Researcher: What surface of the target does this binder cover? The target is a YgiT-type zinc finger domain-containing protein from Thermoactinomycetaceae, possibly one domain of a longer chain, and the binder is a nanobody. Residue numbers run sequentially along each chain shown.
Target: MSYCCGASTIGFIGSYRSESVMVHKVPLMYCPVCHDVQVHPSVREEFELVVEYAREDRVREVTLRDTITPEMIAEWKEYGVSFQESEDFEPILREQIDHSLDLLRVSKVLNDKEWGEELKHRLHVLSDQLKELEEQKEESK
Starting nanobody: QVQLQESGGGLVQAGGSLRLSCAVSGIIFSIFAMYWYRQAPGKQRELVAIIFPSGRTSYADSAKGRFTISRDNTKNTVYLQMDNLKPEDTAVYYCNADNFFRYYWGQGTQVTVSS

This is the structural model for those sequences.
Amino acid sequence: MSYCCGASTIGFIGSYRSESVMVHKVPLMYCPVCHDVQVHPSVREEFELVVEYAREDRVREVTLRDTITPEMIAEWKEYGVSFQESEDFEPILREQIDHSLDLLRVSKVLNDKEWGEELKHRLHVLSDQLKELEEQKEESK
Amino acid sequence: QVQLQESGGGLVQAGGSLRLSCAVSGIIFSIFAMYWYRQAPGKQRELVAIIFPSGRTSYADSAKGRFTISRDNTKNTVYLQMDNLKPEDTAVYYCNADNFFRYYWGQGTQVTVSS
Repeated sequence: MSYCCGASTIGFIGSYRSESVMVHKVPLMYCPVCHDVQVHPSVREEFELVVEYAREDRVREVTLRDTITPEMIAEWKEYGVSFQESEDFEPILREQIDHSLDLLRVSKVLNDKEWGEELKHRLHVLSDQLKELEEQKEESK
Repeated sequence: QVQLQESGGGLVQAGGSLRLSCAVSGIIFSIFAMYWYRQAPGKQRELVAIIFPSGRTSYADSAKGRFTISRDNTKNTVYLQMDNLKPEDTAVYYCNADNFFRYYWGQGTQVTVSS
């Protein structure tokens, strides 16, 4: 079970950039308090090795081999985010971006600047994931 | 299946108090921000209060000083304590859960404040 800032993290599969290398299909954890995204501890060593290897070969993009374990899947079902491997993930991202934009307007009505900044950060993360998904689809051709 | 079940609504005299509850199942409650919205007849749904995963709260101006949102992560329940109720608080109150990827709505509970 993964914790950040006193809360359980949300697990998902996504893209993560490290040292100018974009890595796809990475088991990630999102903190619902600080909104950070981190590489799942169980694959951290493999992730770091893949990044180092990509840099040595001057490759800017790589995809992790299938590193998702049954234990990870069970953990993620318990935490309410079951998977990001589905090719239907794009509609979820788009829906959440639209919803977060609506909430941003509400935060301005409430004059809640802290919530507004949290929503902007959440929108940044969602938008980055959508952009990388769209680029991945284009490049896989 | 995700369920958000509101309860605690009813008829109350102006100046009185009610405590709404929203019991949540089918999600990891601790990672969701929890919201109370309300909708009076003929009006748009409006936000009343929020409690974030961190425990921080935020309130609409109409609720400040009178309403208190709280959560109990061991019971997967969010509460709205409503004090000094006014007839203009009459509405259907909705529970809502939101996180990075998902959001869900409850079915609502009626609150009626008589003069």

Modeller: Mostly the faces of target helices, with some strand and loop residues alongside. One part is greasy: target L103, V106, L110 and W115, which meet binder Y35, L47, I50 and F52. Beside it lies an acidic patch, D112, E114 and E118, where R56 of CDR2 forms salt bridges. CDR3 covers the rest. Its D98 pairs with target R122, Y103 sits by E95 and H99, F100 packs against Y30, V125 and L126, and F101 reaches a pocket that includes I10, F12 and I92. Both the structures and the verdicts here are computed, not measured in an experiment, so whether any of these designs really binds is unknown.

Researcher: The first mutant is S30F/F100L/Y103R, with one change in CDR1 and two in CDR3. How does it fare?

Modeller: It is predicted to be strongly deleterious, so the start remains the running best. S30 has little contact with the target, but F100 packs on Y30, R122, V125 and L126, and Y103 hydrogen-bonds to E95 and packs on H99. With the three changes, the model finds no reliable placement for the binder. Leucine keeps F100 greasy but gives up its aromatic ring, which may matter; the three effects can't be separated.

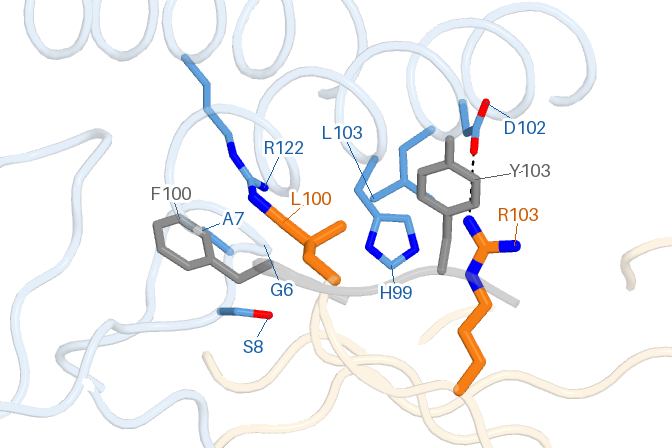
Changes F100L and Y103R near target residues H99, L103 and R122, with old side chains in gray, new ones in orange and target residues in blue. Throughout, dashed lines are the polar contacts of just the one model drawn; some don't hold up in repeat predictions, and the text doesn't count them.

Researcher: Next is Y35F/I50P/Y103M, spread over all three CDRs. What happens?

Modeller: Predicted binding is plainly reduced, and the mutant is dropped. Y35 packs on L103 and W115, I50 packs on W115, and Y103 has its contacts with E95 and H99. None of these can be traced with confidence in the mutant. Methionine can't replace the polar part of Y103, a likely cost, but the I50P change could matter as much.

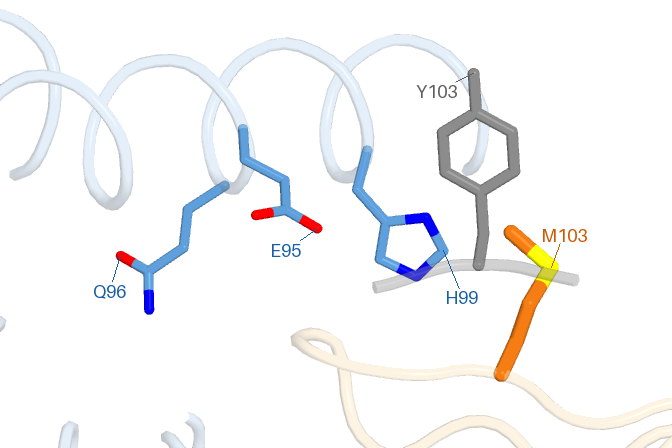
Change Y103M beside target residues E95, Q96 and H99.

Researcher: Then P53L/N99G/Y103Q, still on the starting design. Does it help or hurt?

Modeller: Predicted binding is improved, a plain gain, and all three changes carry forward. Q103 still hydrogen-bonds to H99 and packs on it, but leaves E95. G99 gives up packing on I10, and its backbone now bonds to Q96 rather than R122. L53 loses the contact P53 had with P32. Elsewhere, D98 adds a hydrogen bond to Q96 and R102 forms a salt bridge with E87, while I31 and L47 lose some packing. Perhaps the polar contacts gained by CDR3 outweigh the packing lost, though no single change can take the credit.

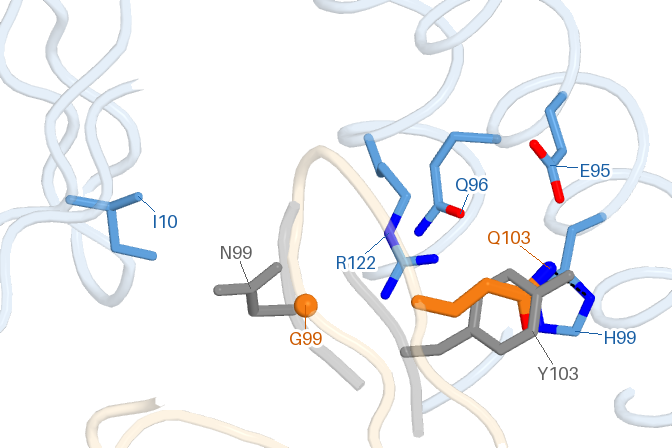
Changes Y103Q and N99G near target residues I10, E95, Q96, H99 and R122.

Researcher: On that new running best, consider Y35W/F52Y/Y59F, three swaps among aromatic side chains.

Modeller: Computed binding goes down sharply, and the running best stands. Y35 packs on L103 and W115, F52 packs on W115, and Y59 only grazes L110. The mutant has no dependable pose in which to look for replacements. Tryptophan is bulkier than tyrosine and may crowd the site at position 35, but the trial doesn't isolate it.

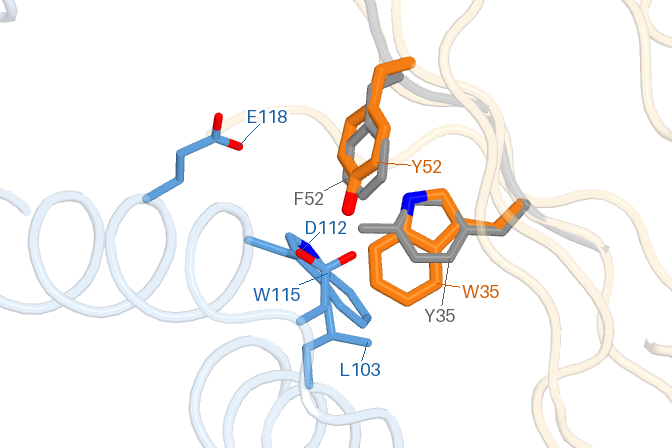
Changes F52Y and Y35W, laid onto the earlier design's pose, near target residues L103, D112 and W115.

Researcher: What about A33S/L53S/S58N, one change in CDR1 and two in CDR2?

Modeller: This mutant is predicted to be beneficial, by a plain margin, and becomes the running best. Positions 33 and 53 have no lasting target contact before or after. S58 hydrogen-bonds to D112; N58 keeps that bond and also packs on L110. Asparagine is larger than serine and still polar, which may let it do both. The whole pose shifts too, so the gain can't be pinned on position 58.

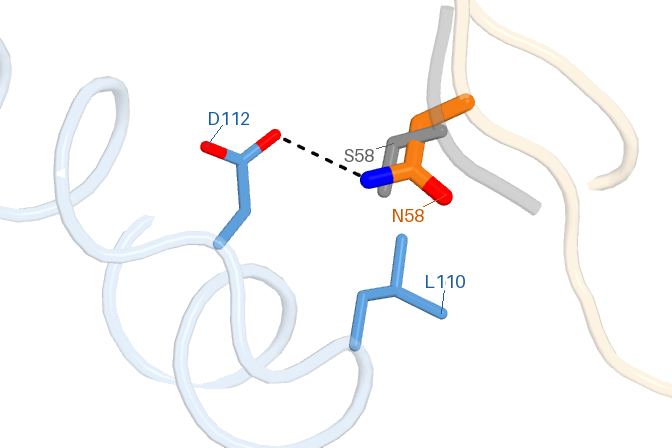
Change S58N beside target residues L110 and D112.

Researcher: Now S33A/F101L/Q103Y. Two of these return to starting residues, and the third alters CDR3.

Modeller: Predicted affinity decreases by a large margin, so S33, F101 and Q103 stay. In the running best, F101 packs on F12, L93 and L126, Q103 packs on H99, and S33 touches nothing steadily. The mutant's pose is too uncertain to show what replaces them. Leucine is greasy but smaller than phenylalanine and may fill the pocket less well, though any of the three changes could contribute.

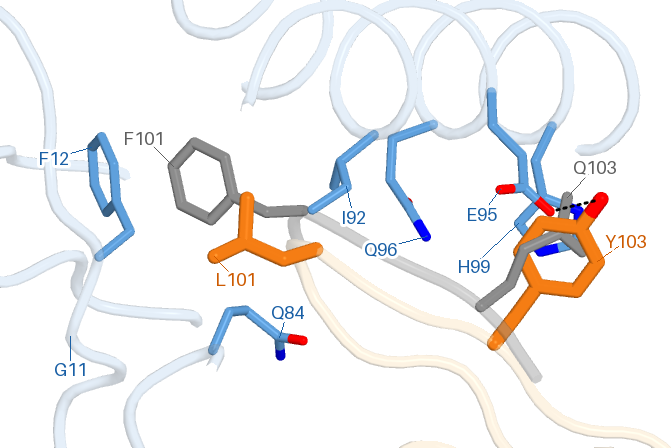
Changes F101L and Q103Y near target residues F12, I92, E95, Q96 and H99.

Researcher: A single change next: R56Y, in CDR2.

Modeller: It is predicted to be strongly deleterious, and R56 is kept. That arginine forms salt bridges with D112 and E114. Tyrosine carries no positive charge to answer the two acids, which probably explains much of the loss. Since nothing else changes, the result belongs to this position.

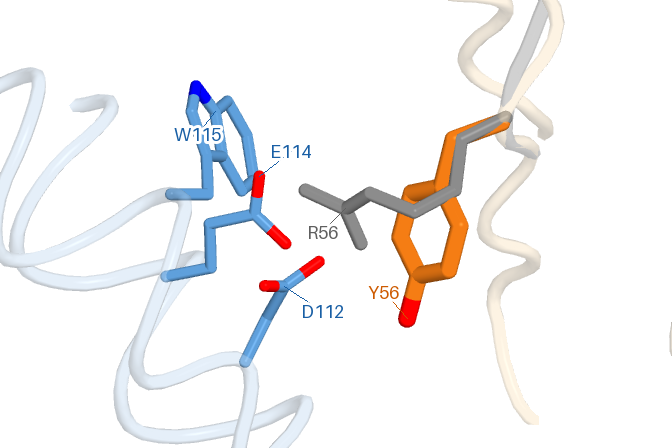
Change R56Y, laid onto the earlier design's pose, near target residues D112, E114 and W115.

Researcher: And R56Y together with two others, as I27Y/R56Y/R102P?

Modeller: Predicted binding is much reduced again, and nothing is carried forward. R56Y alone already does serious harm, for the likely reason of lost charge, so this mutant says little about its partners. I27 has no steady contact to lose, while R102 packs on I92 in the running best. Neither new side chain can be placed with confidence.

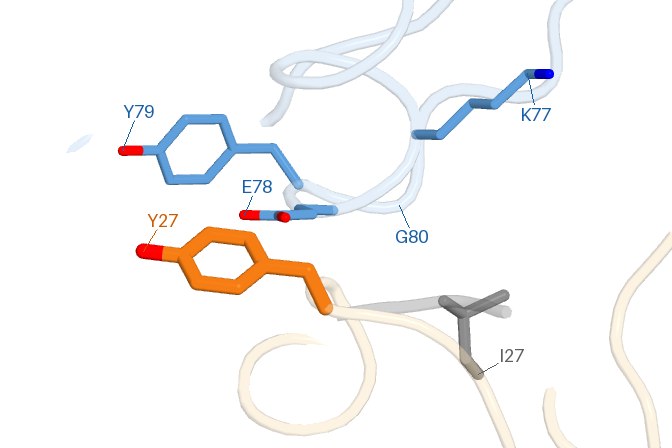
Change I27Y, laid onto the earlier design's pose, near target residues K77, E78, Y79 and G80.

Researcher: Back to CDR3 with Q103F alone. Does an aromatic side chain work there?

Modeller: Predicted binding is essentially unchanged, so Q103 stays in the running best. Q103 packs on H99, whereas F103 packs on E95, Q96 and H99. The pose moves, and L47 and F101 each pick up a contact, with V106 and V81. The extra packing brings no predicted gain; phenylalanine's lack of a polar group may offset it.

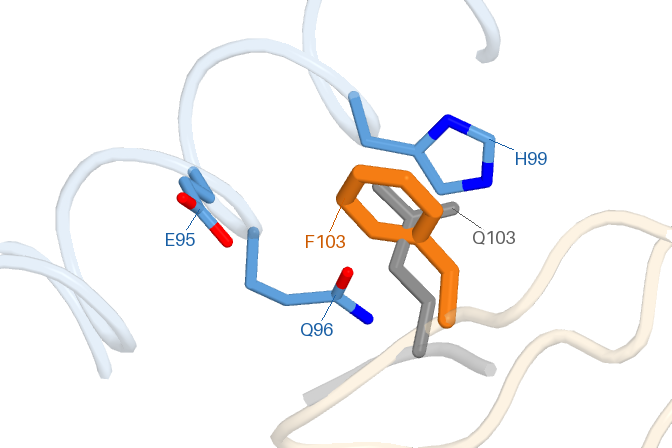
Change Q103F beside target residues E95, Q96 and H99.

Researcher: F52I/D98P/R102H touches CDR2 and both ends of the CDR3 contact region.

Modeller: Computed binding falls a long way, and the mutant is set aside. D98 does a lot in the running best: it hydrogen-bonds to Q96 and H99 and forms a salt bridge with R122. F52 packs on W115 and R102 on I92. No trustworthy pose remains after the changes. Proline has no negative charge to pair with R122, a likely part of the loss, but F52I and R102H may add to it.

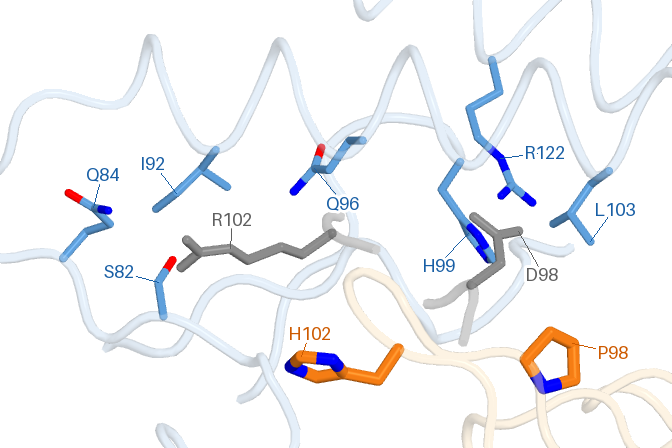
Changes D98P and R102H near target residues I92, Q96, H99 and R122.

Researcher: Position 103 again, now with a charge: Q103D by itself.

Modeller: This one is predicted to be strongly deleterious, and Q103 remains. Glutamine packs on H99 without carrying a charge. Aspartate is shorter and negative, and target E95 is close by, so repulsion between like charges is a plausible cause. The new side chain has no confidently modelled contacts to test that idea.

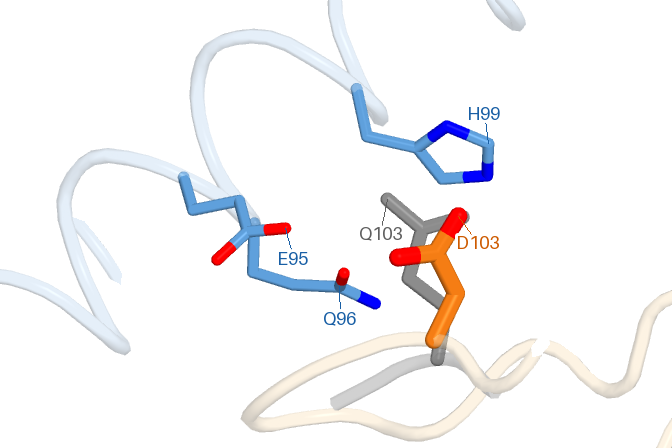
Change Q103D, laid onto the earlier design's pose, near target residues E95, Q96 and H99.

Researcher: How about N58I, a single change from polar to greasy in CDR2?

Modeller: Predicted affinity decreases, plainly though not drastically, so N58 is retained. I58 keeps the packing on L110 and adds W115, but loses the hydrogen bond to D112. The pose shifts, and R56 no longer makes its salt bridge with E114. Isoleucine can't hydrogen-bond through its side chain, and more greasy contact doesn't seem to make up for the lost polar ones.

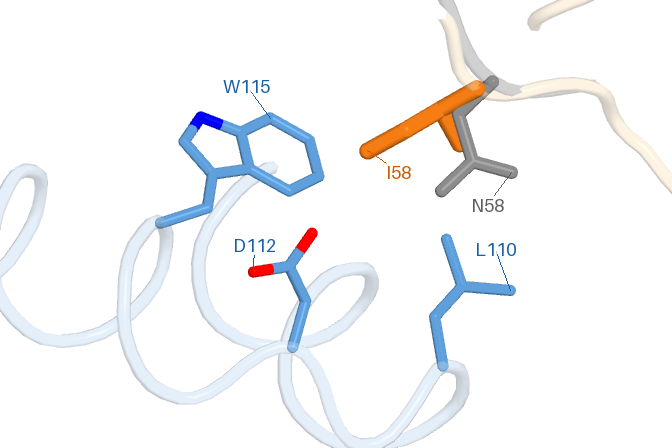
Change N58I beside target residues L110, D112 and W115.

Researcher: F100D on its own puts an acid at the CDR3 tip. Could it pair with R122?

Modeller: The idea is reasonable, but the mutant is predicted to be far worse, and F100 stays. F100 packs on R122 and V125 in the running best. Aspartate could in principle attract R122, yet the model gives no reliable pose showing it. Placing a small charged group where an aromatic ring packs on V125 is probably costly.

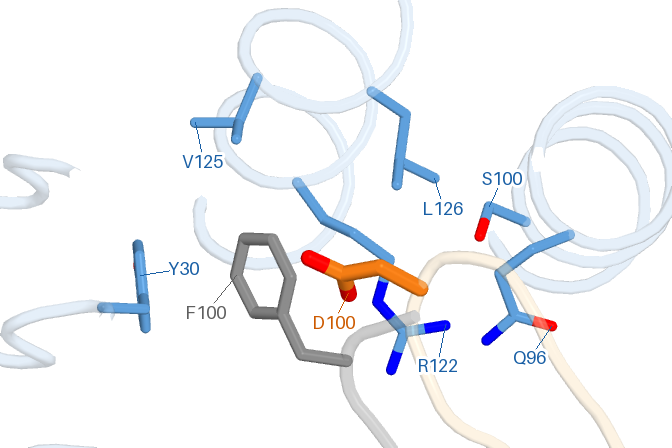
Change F100D, laid onto the earlier design's pose, near target residues Y30, R122, V125 and L126.

Researcher: Its neighbor next: F101M alone, one greasy side chain for another.

Modeller: Predicted binding is reduced, a plain loss, so F101 is kept. Phenylalanine packs on F12, L93 and L126; methionine holds only L126, and the pose shifts. Greasy character alone doesn't seem enough here, and the aromatic ring probably fills the pocket better.

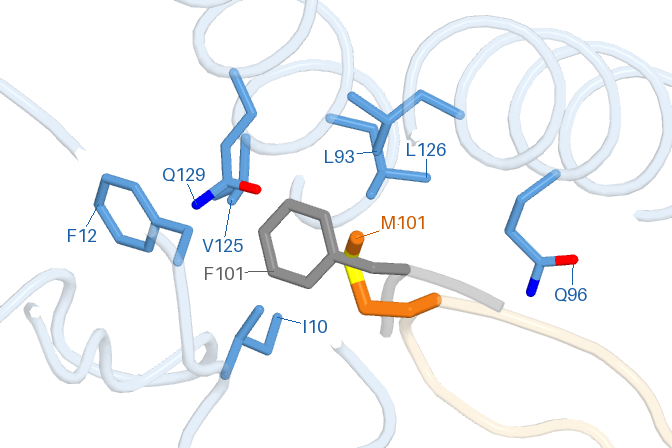
Change F101M near target residues F12, L93, V125 and L126.

Researcher: Then G99L/F101Y/R102N, three neighbors in CDR3 changed at once.

Modeller: It is predicted to be strongly deleterious, and all three original residues stay. G99 makes backbone hydrogen bonds to Q96 and R122, F101 sits against F12, L93 and L126, and R102 packs on I92. The mutant offers no settled pose to compare. Tyrosine keeps the ring at 101 but adds a polar hydroxyl among greasy neighbors, one possible cost; a bulkier residue at 99 and a lost charge at 102 are others.

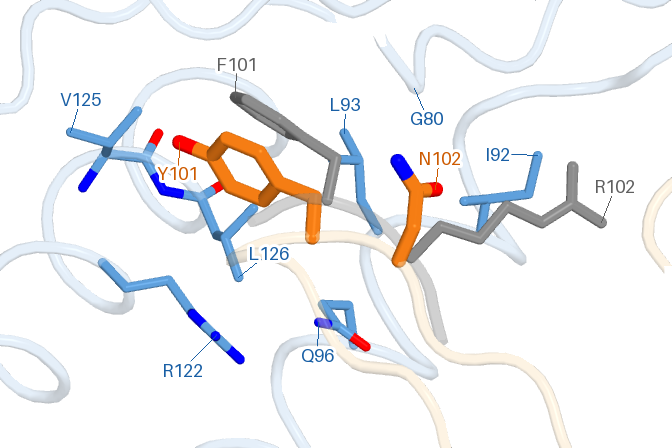
Changes F101Y and R102N, laid onto the earlier design's pose, near target residues I92, L93, Q96 and L126.

Researcher: Y35I is a single change in CDR1, replacing an aromatic ring with a smaller greasy side chain.

Modeller: Computed binding goes up, a plain improvement, and Y35I joins the running best. I35 still packs on L103 but gives up W115. Other residues gain contacts: L47 with V106, F101 with Y30, and Q103 with Q96. Possibly the smaller side chain lets its neighbors settle more closely, but the contacts at position 35 alone wouldn't predict a gain.

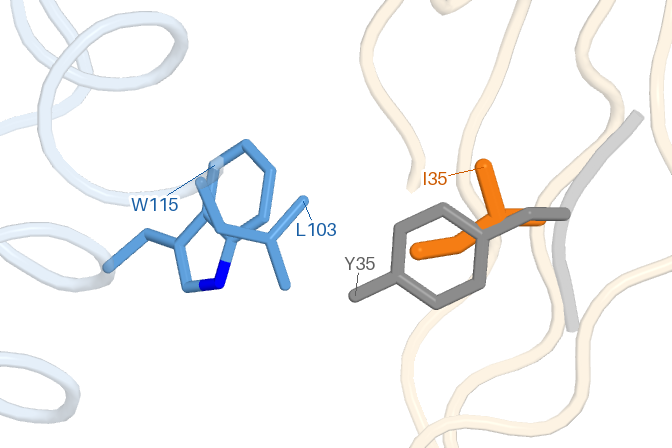
Change Y35I beside target residues L103 and W115.

Researcher: One more mutant: I50M/F52T/F101N, with two changes in CDR2 and one in CDR3.

Modeller: Predicted affinity decreases sharply, and none of it is kept. I50 and F52 both pack on W115, and F101 packs on F12, Y30 and L126. None of these contacts can be confirmed in the mutant. Threonine and asparagine put small polar groups where rings had met greasy residues, a likely penalty, although the shares can't be divided.

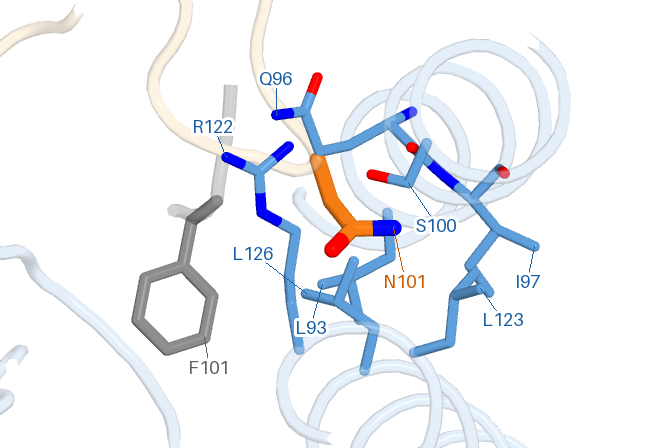
Change F101N, laid onto the earlier design's pose, near target residues L93, Q96, R122 and L126.

Researcher: Where does that leave the overall best?

Modeller: It is the running best with Y35I added. Relative to the start it carries A33S/Y35I/P53S/S58N/N99G/Y103Q, and its predicted binding is far better than the start's. The modelled interface is confident.
Final design: QVQLQESGGGLVQAGGSLRLSCAVSGIIFSIFSMIWYRQAPGKQRELVAIIFSSGRTNYADSAKGRFTISRDNTKNTVYLQMDNLKPEDTAVYYCNADGFFRQYWGQGTQVTVSS

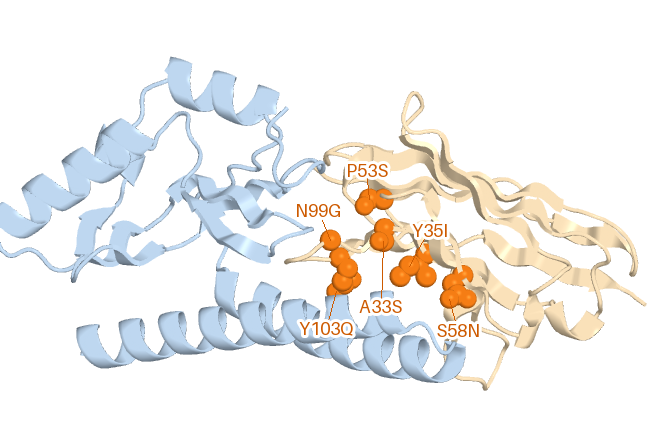
The whole final complex, with the target in pale blue, the binder in pale orange, and the side chains that differ from the start as orange spheres.

Researcher: So what does this target want from a binder?

Modeller: The predictions favor a positive charge at position 56, facing target D112 and E114. R56Y fails on its own, which makes this one of the clearest lessons. Next to it, position 58 favors a polar side chain that can hydrogen-bond to D112 while resting on L110. Asparagine does both, and isoleucine loses the bond and is predicted to be worse.

At the CDR3 tip, the predictions favor phenylalanine at both 100 and 101. F100 packs among Y30, H121, R122, V125 and L126, and aspartate there is strongly disfavored. F101 packs on F12, Y30 and L126. Methionine alone is worse, and leucine, tyrosine and asparagine all appear in failed mutants, though always with other changes.

Position 103 is more forgiving, but not of everything. Glutamine and phenylalanine come out about equal beside H99 and Q96, while aspartate is a change to avoid, perhaps because E95 is near. Arginine, methionine and a return to tyrosine also appear in losing mutants, but never alone.

Position 35 favors a modest greasy side chain against L103: isoleucine beats tyrosine in a direct comparison. Phenylalanine and tryptophan were tried only in combinations that lost.

The rest is more tentative. D98 bonds to Q96 and H99 and pairs with R122, so keeping its negative charge looks sensible. Glycine at 99 offers backbone bonds to Q96 and R122, and R102 can pair with E87. I50 and F52 cover W115, and every mutant that changes either one loses. All of those trials mix several changes, so they support caution at these positions, not firm rules. Positions 33 and 53 show no steady contact in the final design, and their serines arrived with S58N, so their own effect remains unknown.